Interviewer: The site on this DUF982 domain-containing protein from Mesorhizobium is mostly helical, with greasy side chains lying among charged ones. How does a nanobody cover the first kind while accommodating the second?

Target sequence: MKTDVSFDRPVSVALGPSKNVLVNVASANQAAEVLFTKWPNRRGPRHLEARKMVMAALEDLSQSAAARKAFVEAAEEADILVDAGDQ

Starting nanobody: EVQLQASGGGLVQAGGSLRLSCAASRSLSSVYIAGWYRQAPGKQRELVASIVLYGRTEYPDSVKGRFAISRDNAENTVYLQMNSLKPEDTAVYYCNTLDVDLDHFWGQGTQVTVSS

In silico complex, binder last:
Amino acid sequence: MKTDVSFDRPVSVALGPSKNVLVNVASANQAAEVLFTKWPNRRGPRHLEARKMVMAALEDLSQSAAARKAFVEAAEEADILVDAGDQ
Amino acid sequence: EVQLQASGGGLVQAGGSLRLSCAASRSLSSVYIAGWYRQAPGKQRELVASIVLYGRTEYPDSVKGRFAISRDNAENTVYLQMNSLKPEDTAVYYCNTLDVDLDHFWGQGTQVTVSS
């Protein structure tokens, strides 16, 4: 049985060609979908790290906190981060 | 690198069933999406089933309810169960994967022929 891994705080990103679609990412599964299928054409080393960390968290190899951090860093790199949820 | 081997095609009468297999040379745990595509002569290749690492599946309306994709990560194999086959399902079927490095890999096709 495959189980999603929740983030302790959601991350909001702006997607779409004009950054007009706000998406609230609250789990490793949601992060993977965004990274693999909905990411803009600006991908650097942080995007690769986020893909690795998110897949590792879903295979029970790492904690969700590390995957969340990597996702935030990838979103910053791509200039799509809206709210990192840092409270 | 992932190498894919597709098998299980053949000739079947309309209303029959076939199960296709796509064996991967490495662990499917590095594969985010696996899928099956088909191409009939003179037509464009089309997706018939996809499955993500976490089990979510997608099907076009033309096969929904008749085809079922599954993956067995322990056996490194992706399956396509095809039920209630119609002559319109006649095509070469291909498997495909998208991995963590964003690399696409394709298997060789396997012919499915459905006679009326």

Designer: We can explore that by substitution, comparing each round with the reference, the best design so far. Every structure and binding effect here comes from a model's assessment of the interface, not from measurement. Residues are numbered sequentially along each chain, without an antibody scheme.

Interviewer: We begin in the binder's CDR3 with Leu98→Phe/Asp101→Phe. Leu98 only grazes target Phe36, and Asp101 skims target Leu48 and Arg51.

Designer: The pair is computed to be favorable and becomes the reference. Phe98 rests against the target's Phe36, and Phe101 against its Leu48. Larger nonpolar side chains probably bury surface that the old ones hardly reached, though the credit can't be divided.

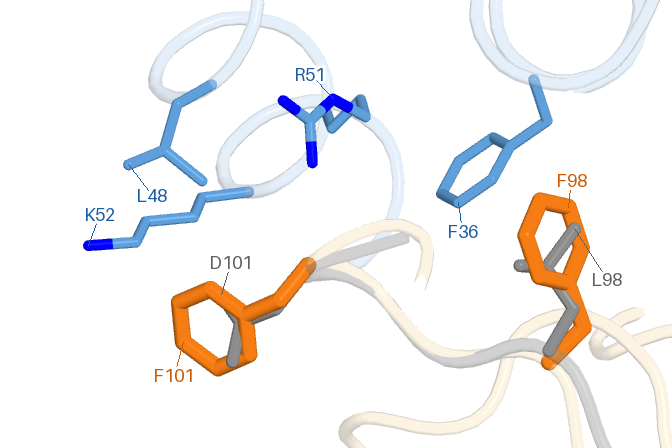
Leu98→Phe/Asp101→Phe beside target Phe36, Leu48, Arg51 and Lys52, with old side chains gray, new ones orange and target residues blue. In every panel, a dashed line is a polar contact in that particular model; the text counts only contacts that most of the models share.

Interviewer: What about Gly55→Val/Asp99→Met? Gly55 in CDR2 brushes target Met1, and Asp99 in CDR3 brushes target Phe36.

Designer: This is computed to be strongly unfavorable, and we drop it. Val55 reaches target Thr3, while Met99 stays marginal. The contacts don't explain the loss; either the glycine or the aspartate may support its loop's shape.

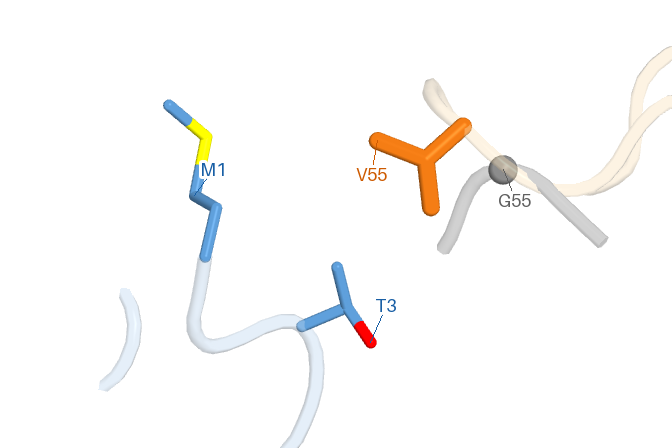
Gly55→Val with target Met1 and Thr3.

Interviewer: Now Leu53→Val/Tyr54→Ile, in CDR2. Leu53 lies against target Met55 and Leu58, and Tyr54 against target Asn29.

Designer: These are computed to be favorable, and both go forward. Val53 meets the target's Lys2 and Met55, and Ile54 its Thr3, Asp4 and Asn29, although binder Val100 loses target Met55. Compact, branched side chains may seat this loop more comfortably.

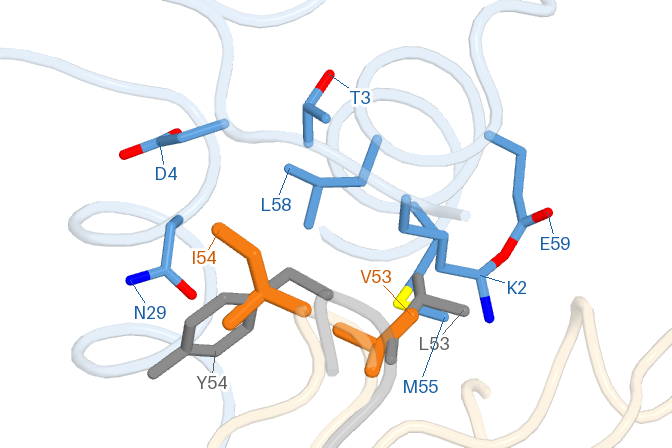
Leu53→Val/Tyr54→Ile among target Lys2, Thr3, Asp4, Asn29, Met55 and Leu58.

Interviewer: Phe98→Tyr adds a hydroxyl to the binder ring that contacts target Phe36. What follows?

Designer: It is computed to be neutral, so Phe98 stays. Tyrosine keeps the ring contact and hydrogen-bonds to Phe36's backbone. That bond may only repay the cost of taking the hydroxyl out of water.

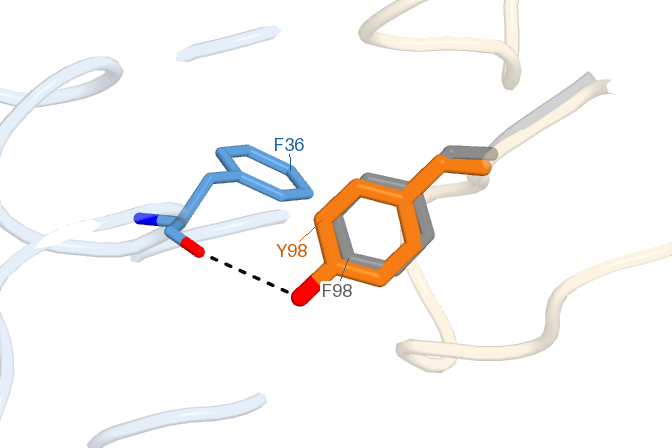
Phe98→Tyr beside target Phe36.

Interviewer: And Ser29→Gly/Leu102→Ile? Ser29 in CDR1 touches target Glu59, while Leu102 in CDR3 leans on target Phe36 and Arg51.

Designer: Together they are computed to be unfavorable, and neither is kept. Gly29 merely grazes target Met55, Ile102 has no lasting contact, and binder Phe101 leaves target Leu48. Binder Tyr32 gains a hydrogen bond to target Asn29, but the lost packing probably outweighs it.

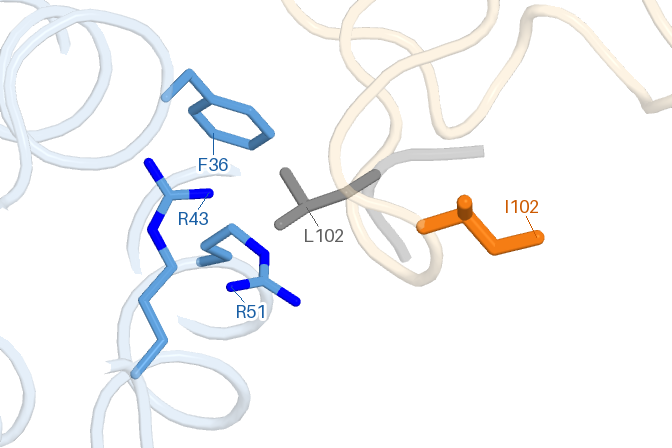
Leu102→Ile with target Phe36, Arg43 and Arg51.

Interviewer: Next is Leu28→Phe, at a CDR1 position with no consistent target contact.

Designer: The effect is computed to be negligible, and Leu28 remains. Phenylalanine doesn't engage the target either, so its extra surface presumably goes unused.

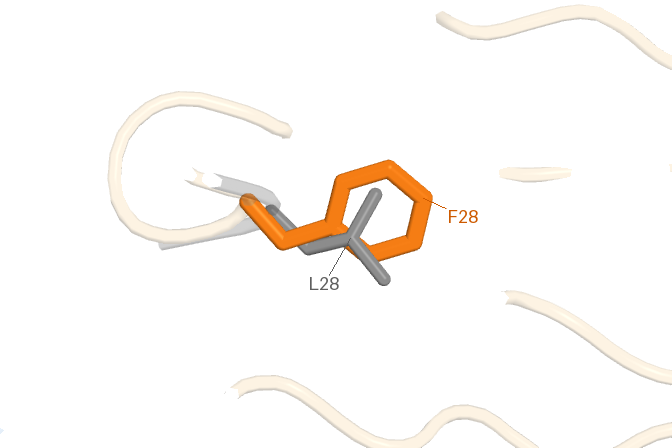
Leu28→Phe, with no target residue near enough to draw.

Interviewer: Ser30→Gly removes a CDR1 side chain that lightly touches target Met55. How does that fare?

Designer: It is computed to be favorable and gives a new reference. Gly30's backbone hydrogen-bonds to target Glu59, as does binder Ser29. Binder Val53 and Ile54 gain target Leu58, while giving up target Lys2 and Asp4. Glycine's small size and flexibility probably let the loop settle against the glutamate.

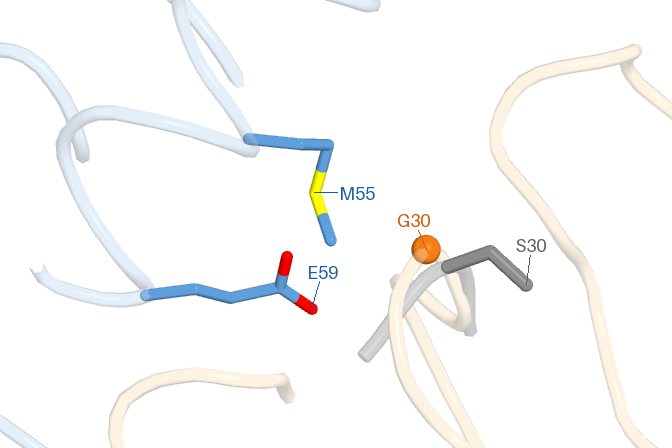
Ser30→Gly near target Met55 and Glu59.

Interviewer: Consider Ile33→Arg/Val100→Gln. Ile33 in CDR1 has no regular target partner. Val100 contacts the target's Arg51, Lys52 and Met55, and its backbone hydrogen-bonds to Arg51.

Designer: The combination is computed to be neutral, leaving the reference unchanged. Arg33 just brushes target Thr37. Gln100 packs only against Lys52 but retains the backbone bond, which may matter more than the particular side chain.

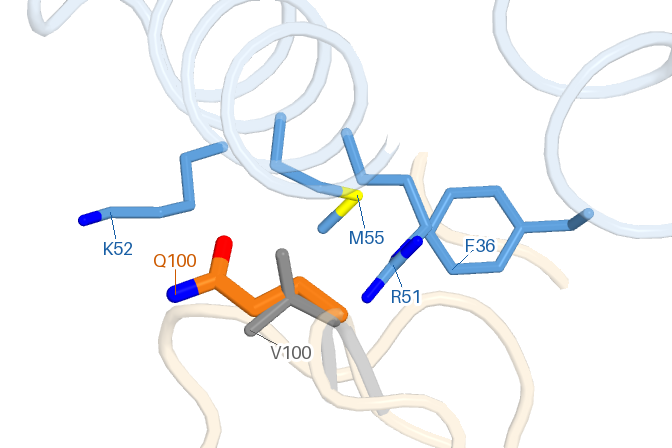
Val100→Gln with target Phe36, Arg51, Lys52 and Met55.

Interviewer: Then Leu28→Trp/Tyr32→Leu, both in CDR1. Leu28 now grazes target Glu59, and Tyr32 sits against target Ala32, Phe36 and Met55.

Designer: That is computed to be highly unfavorable, so it is discarded. The model finds no convincing placement for the binder, leaving no new contacts to interpret. Losing tyrosine's broad ring is a plausible cause, but the bulky tryptophan could contribute.

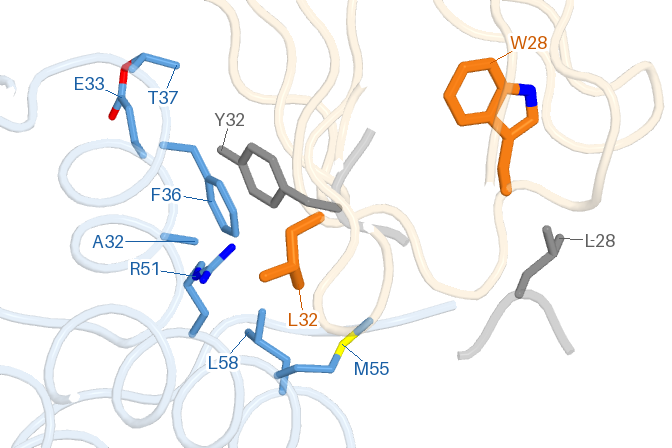
Leu28→Trp/Tyr32→Leu with target Ala32, Glu33, Phe36, Met55 and Leu58.

Interviewer: What of Tyr32→Val/Asp99→Leu? Tyr32 covers that same nonpolar patch, and Asp99 skims target Phe36.

Designer: The pair is computed to be sharply unfavorable and is set aside. Again the binding geometry is uncertain. Valine may be too short to span the patch, although replacing Asp99 clouds the explanation.

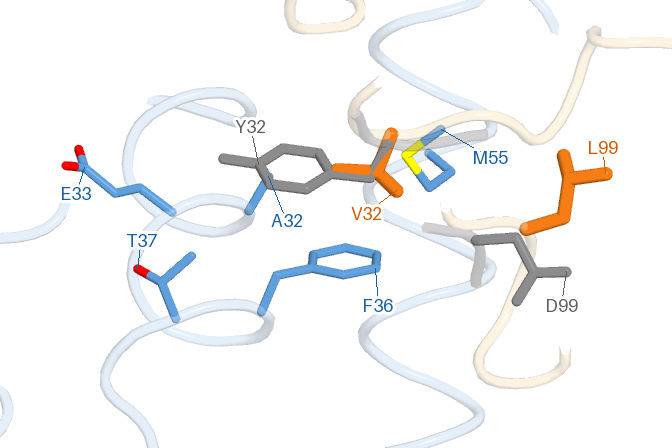
Tyr32→Val/Asp99→Leu laid onto the reference pose, near target Ala32, Phe36 and Met55.

Interviewer: Tyr32→Phe/Asp99→Glu keeps the ring over that patch and the acid beside target Phe36. What happens?

Designer: This too is computed to be strongly unfavorable, and the reference stands. Phe32 still covers the patch and adds target Asn29 and Glu33, while Glu99 stays peripheral. Binder Arg56 forms a salt bridge with target Glu33, but binder Ser29 and Gly30 lose their bonds to target Glu59. The binder may have shifted, through either the missing hydroxyl or the longer acid.

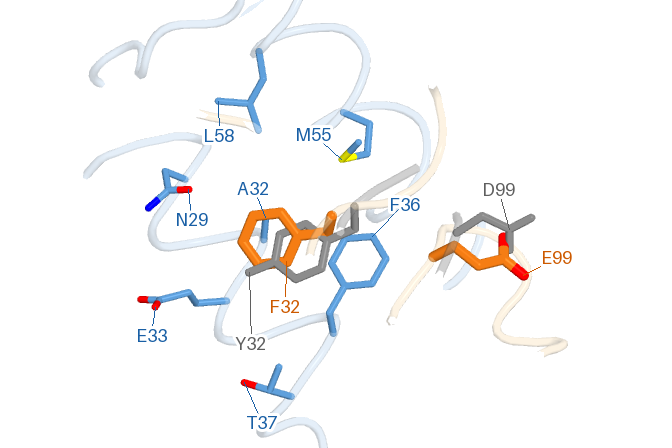
Tyr32→Phe/Asp99→Glu with target Asn29, Ala32, Glu33, Phe36 and Met55.

Interviewer: Take Gly30→Asn/Ile54→Asn. Gly30 bonds through its backbone to target Glu59, and Ile54 contacts target Asn29 and Leu58.

Designer: The change is computed to be very unfavorable and isn't retained. No reliable arrangement of the complex emerges. A side chain at 30 could obstruct the approach to Glu59, and a polar amide at 54 could suit Leu58 poorly.

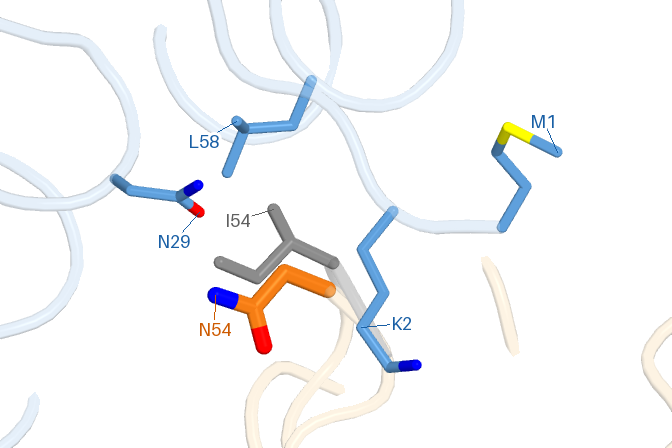
Ile54→Asn with target Met1, Lys2, Asn29 and Leu58.

Interviewer: How about Phe101→Tyr, where the binder's ring lies along target Leu48 and Lys52?

Designer: It is computed to be neutral, and we keep Phe101. Tyrosine preserves the same contacts, suggesting that the ring does the work and the hydroxyl is simply tolerated.

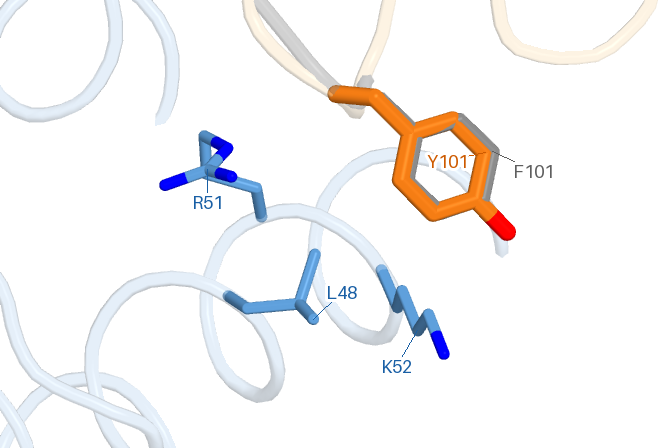
Phe101→Tyr beside target Leu48, Arg51 and Lys52.

Interviewer: Now Val53→Tyr/Ile54→Tyr. Val53 touches target Met55 and Leu58, and Ile54 touches target Asn29 and Leu58.

Designer: These are computed to be heavily unfavorable, so neither goes forward. Tyr53 keeps valine's partners and hydrogen-bonds to target Glu59, while Tyr54 meets target Lys2 and Asn29. Binder Ser29 and Gly30 lose their Glu59 bonds, so the added bulk may displace CDR1.

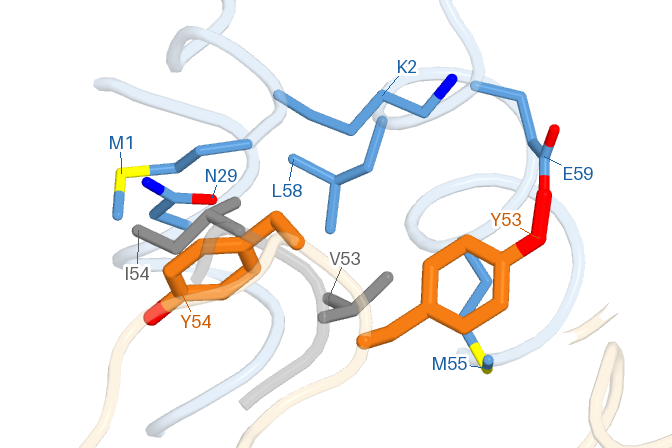
Val53→Tyr/Ile54→Tyr with target Lys2, Asn29, Met55, Leu58 and Glu59.

Interviewer: Tyr32→Asn comes alone, replacing the ring against target Ala32, Phe36 and Met55.

Designer: It is computed to be severely unfavorable, and Tyr32 stays. The model cannot dock the binder with confidence. Here the loss belongs to position 32 itself, probably because a small polar amide cannot cover that nonpolar patch.

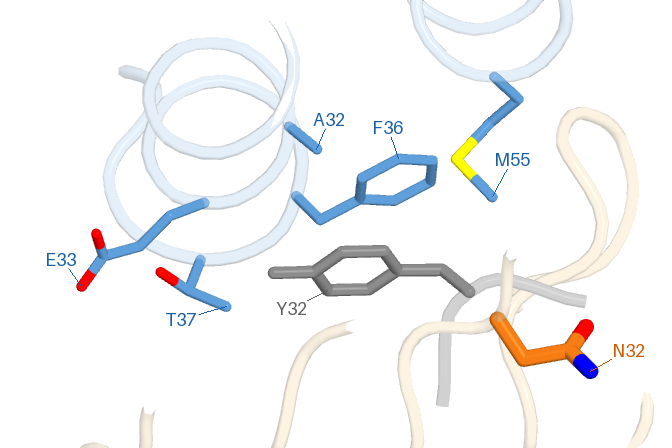
Tyr32→Asn with target Ala32, Glu33, Phe36, Thr37 and Met55.

Interviewer: And Val100→Glu/Phe101→Leu? Val100 bonds to target Arg51 and contacts it along with Lys52 and Met55, while Phe101 covers target Leu48 and Lys52.

Designer: The result is computed to be unfavorable, and we leave it behind. Glu100 keeps the backbone bond and touches target Phe36 and Lys52, but makes no salt bridge. Leu101 hardly reaches target Leu48 and Arg51. The missing ring is a likely cost, though the new charge could also matter.

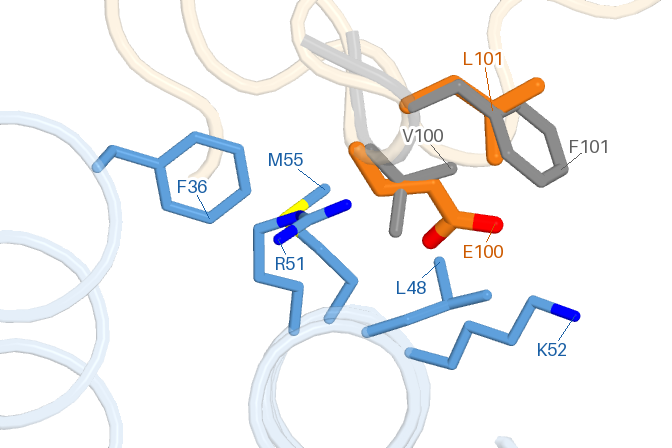
Val100→Glu/Phe101→Leu with target Phe36, Leu48, Arg51, Lys52 and Met55.

Interviewer: What about Ile54→Leu/Asp99→Gly? Ile54 rests against target Asn29 and Leu58, and Asp99 grazes target Phe36.

Designer: This pair is computed to be unfavorable and is not adopted. Leu54 adds target Lys2, Thr3 and Asp4, but binder Val53 loses target Leu58, and Gly99 remains marginal. Leucine may reposition CDR2, or glycine may loosen CDR3.

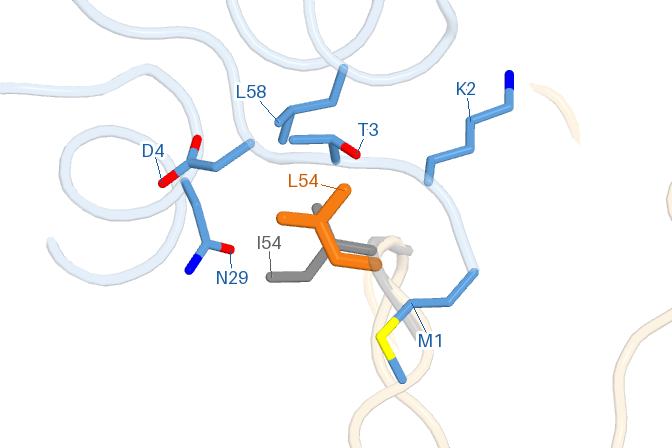
Ile54→Leu with target Lys2, Thr3, Asp4, Asn29 and Leu58.

Interviewer: Which design comes out best overall?

Designer: The one carrying Ser30→Gly/Leu53→Val/Tyr54→Ile/Leu98→Phe/Asp101→Phe. Its predicted binding is far better than the starting nanobody's, with a confidently modelled interface.

Final nanobody: EVQLQASGGGLVQAGGSLRLSCAASRSLSGVYIAGWYRQAPGKQRELVASIVVIGRTEYPDSVKGRFAISRDNAENTVYLQMNSLKPEDTAVYYCNTFDVFLDHFWGQGTQVTVSS

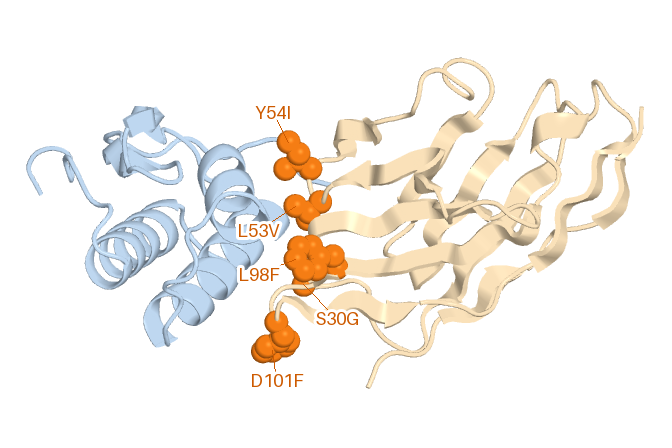
The final complex, with the target pale blue, the binder pale orange and side chains that differ from the start as orange spheres.

Interviewer: So what does this target want from a binder?

Designer: The predictions favor nonpolar coverage of its helices, supported by backbone hydrogen bonds. Binder Tyr32 covers target Ala32, Phe36 and Met55, with Phe98 and Leu102 also meeting Phe36. At binder positions 98 and 101, the latter facing target Leu48 and Lys52, phenylalanine and tyrosine serve about equally.

In CDR2, they favor compact, branched Val53 and Ile54 around target Leu58. In CDR1, they favor glycine at 30, which joins Ser29 in bonding to target Glu59. Binder position 100 seems more tolerant, keeping its backbone bond to target Arg51 with each side chain tried.

They argue against replacing Tyr32, putting tyrosines at both 53 and 54, or gaining contacts at the expense of the Glu59 bonds. Leave binder Asp99 alone too, provisionally: it makes little contact, yet every design replacing it is predicted to be worse, though always alongside another substitution.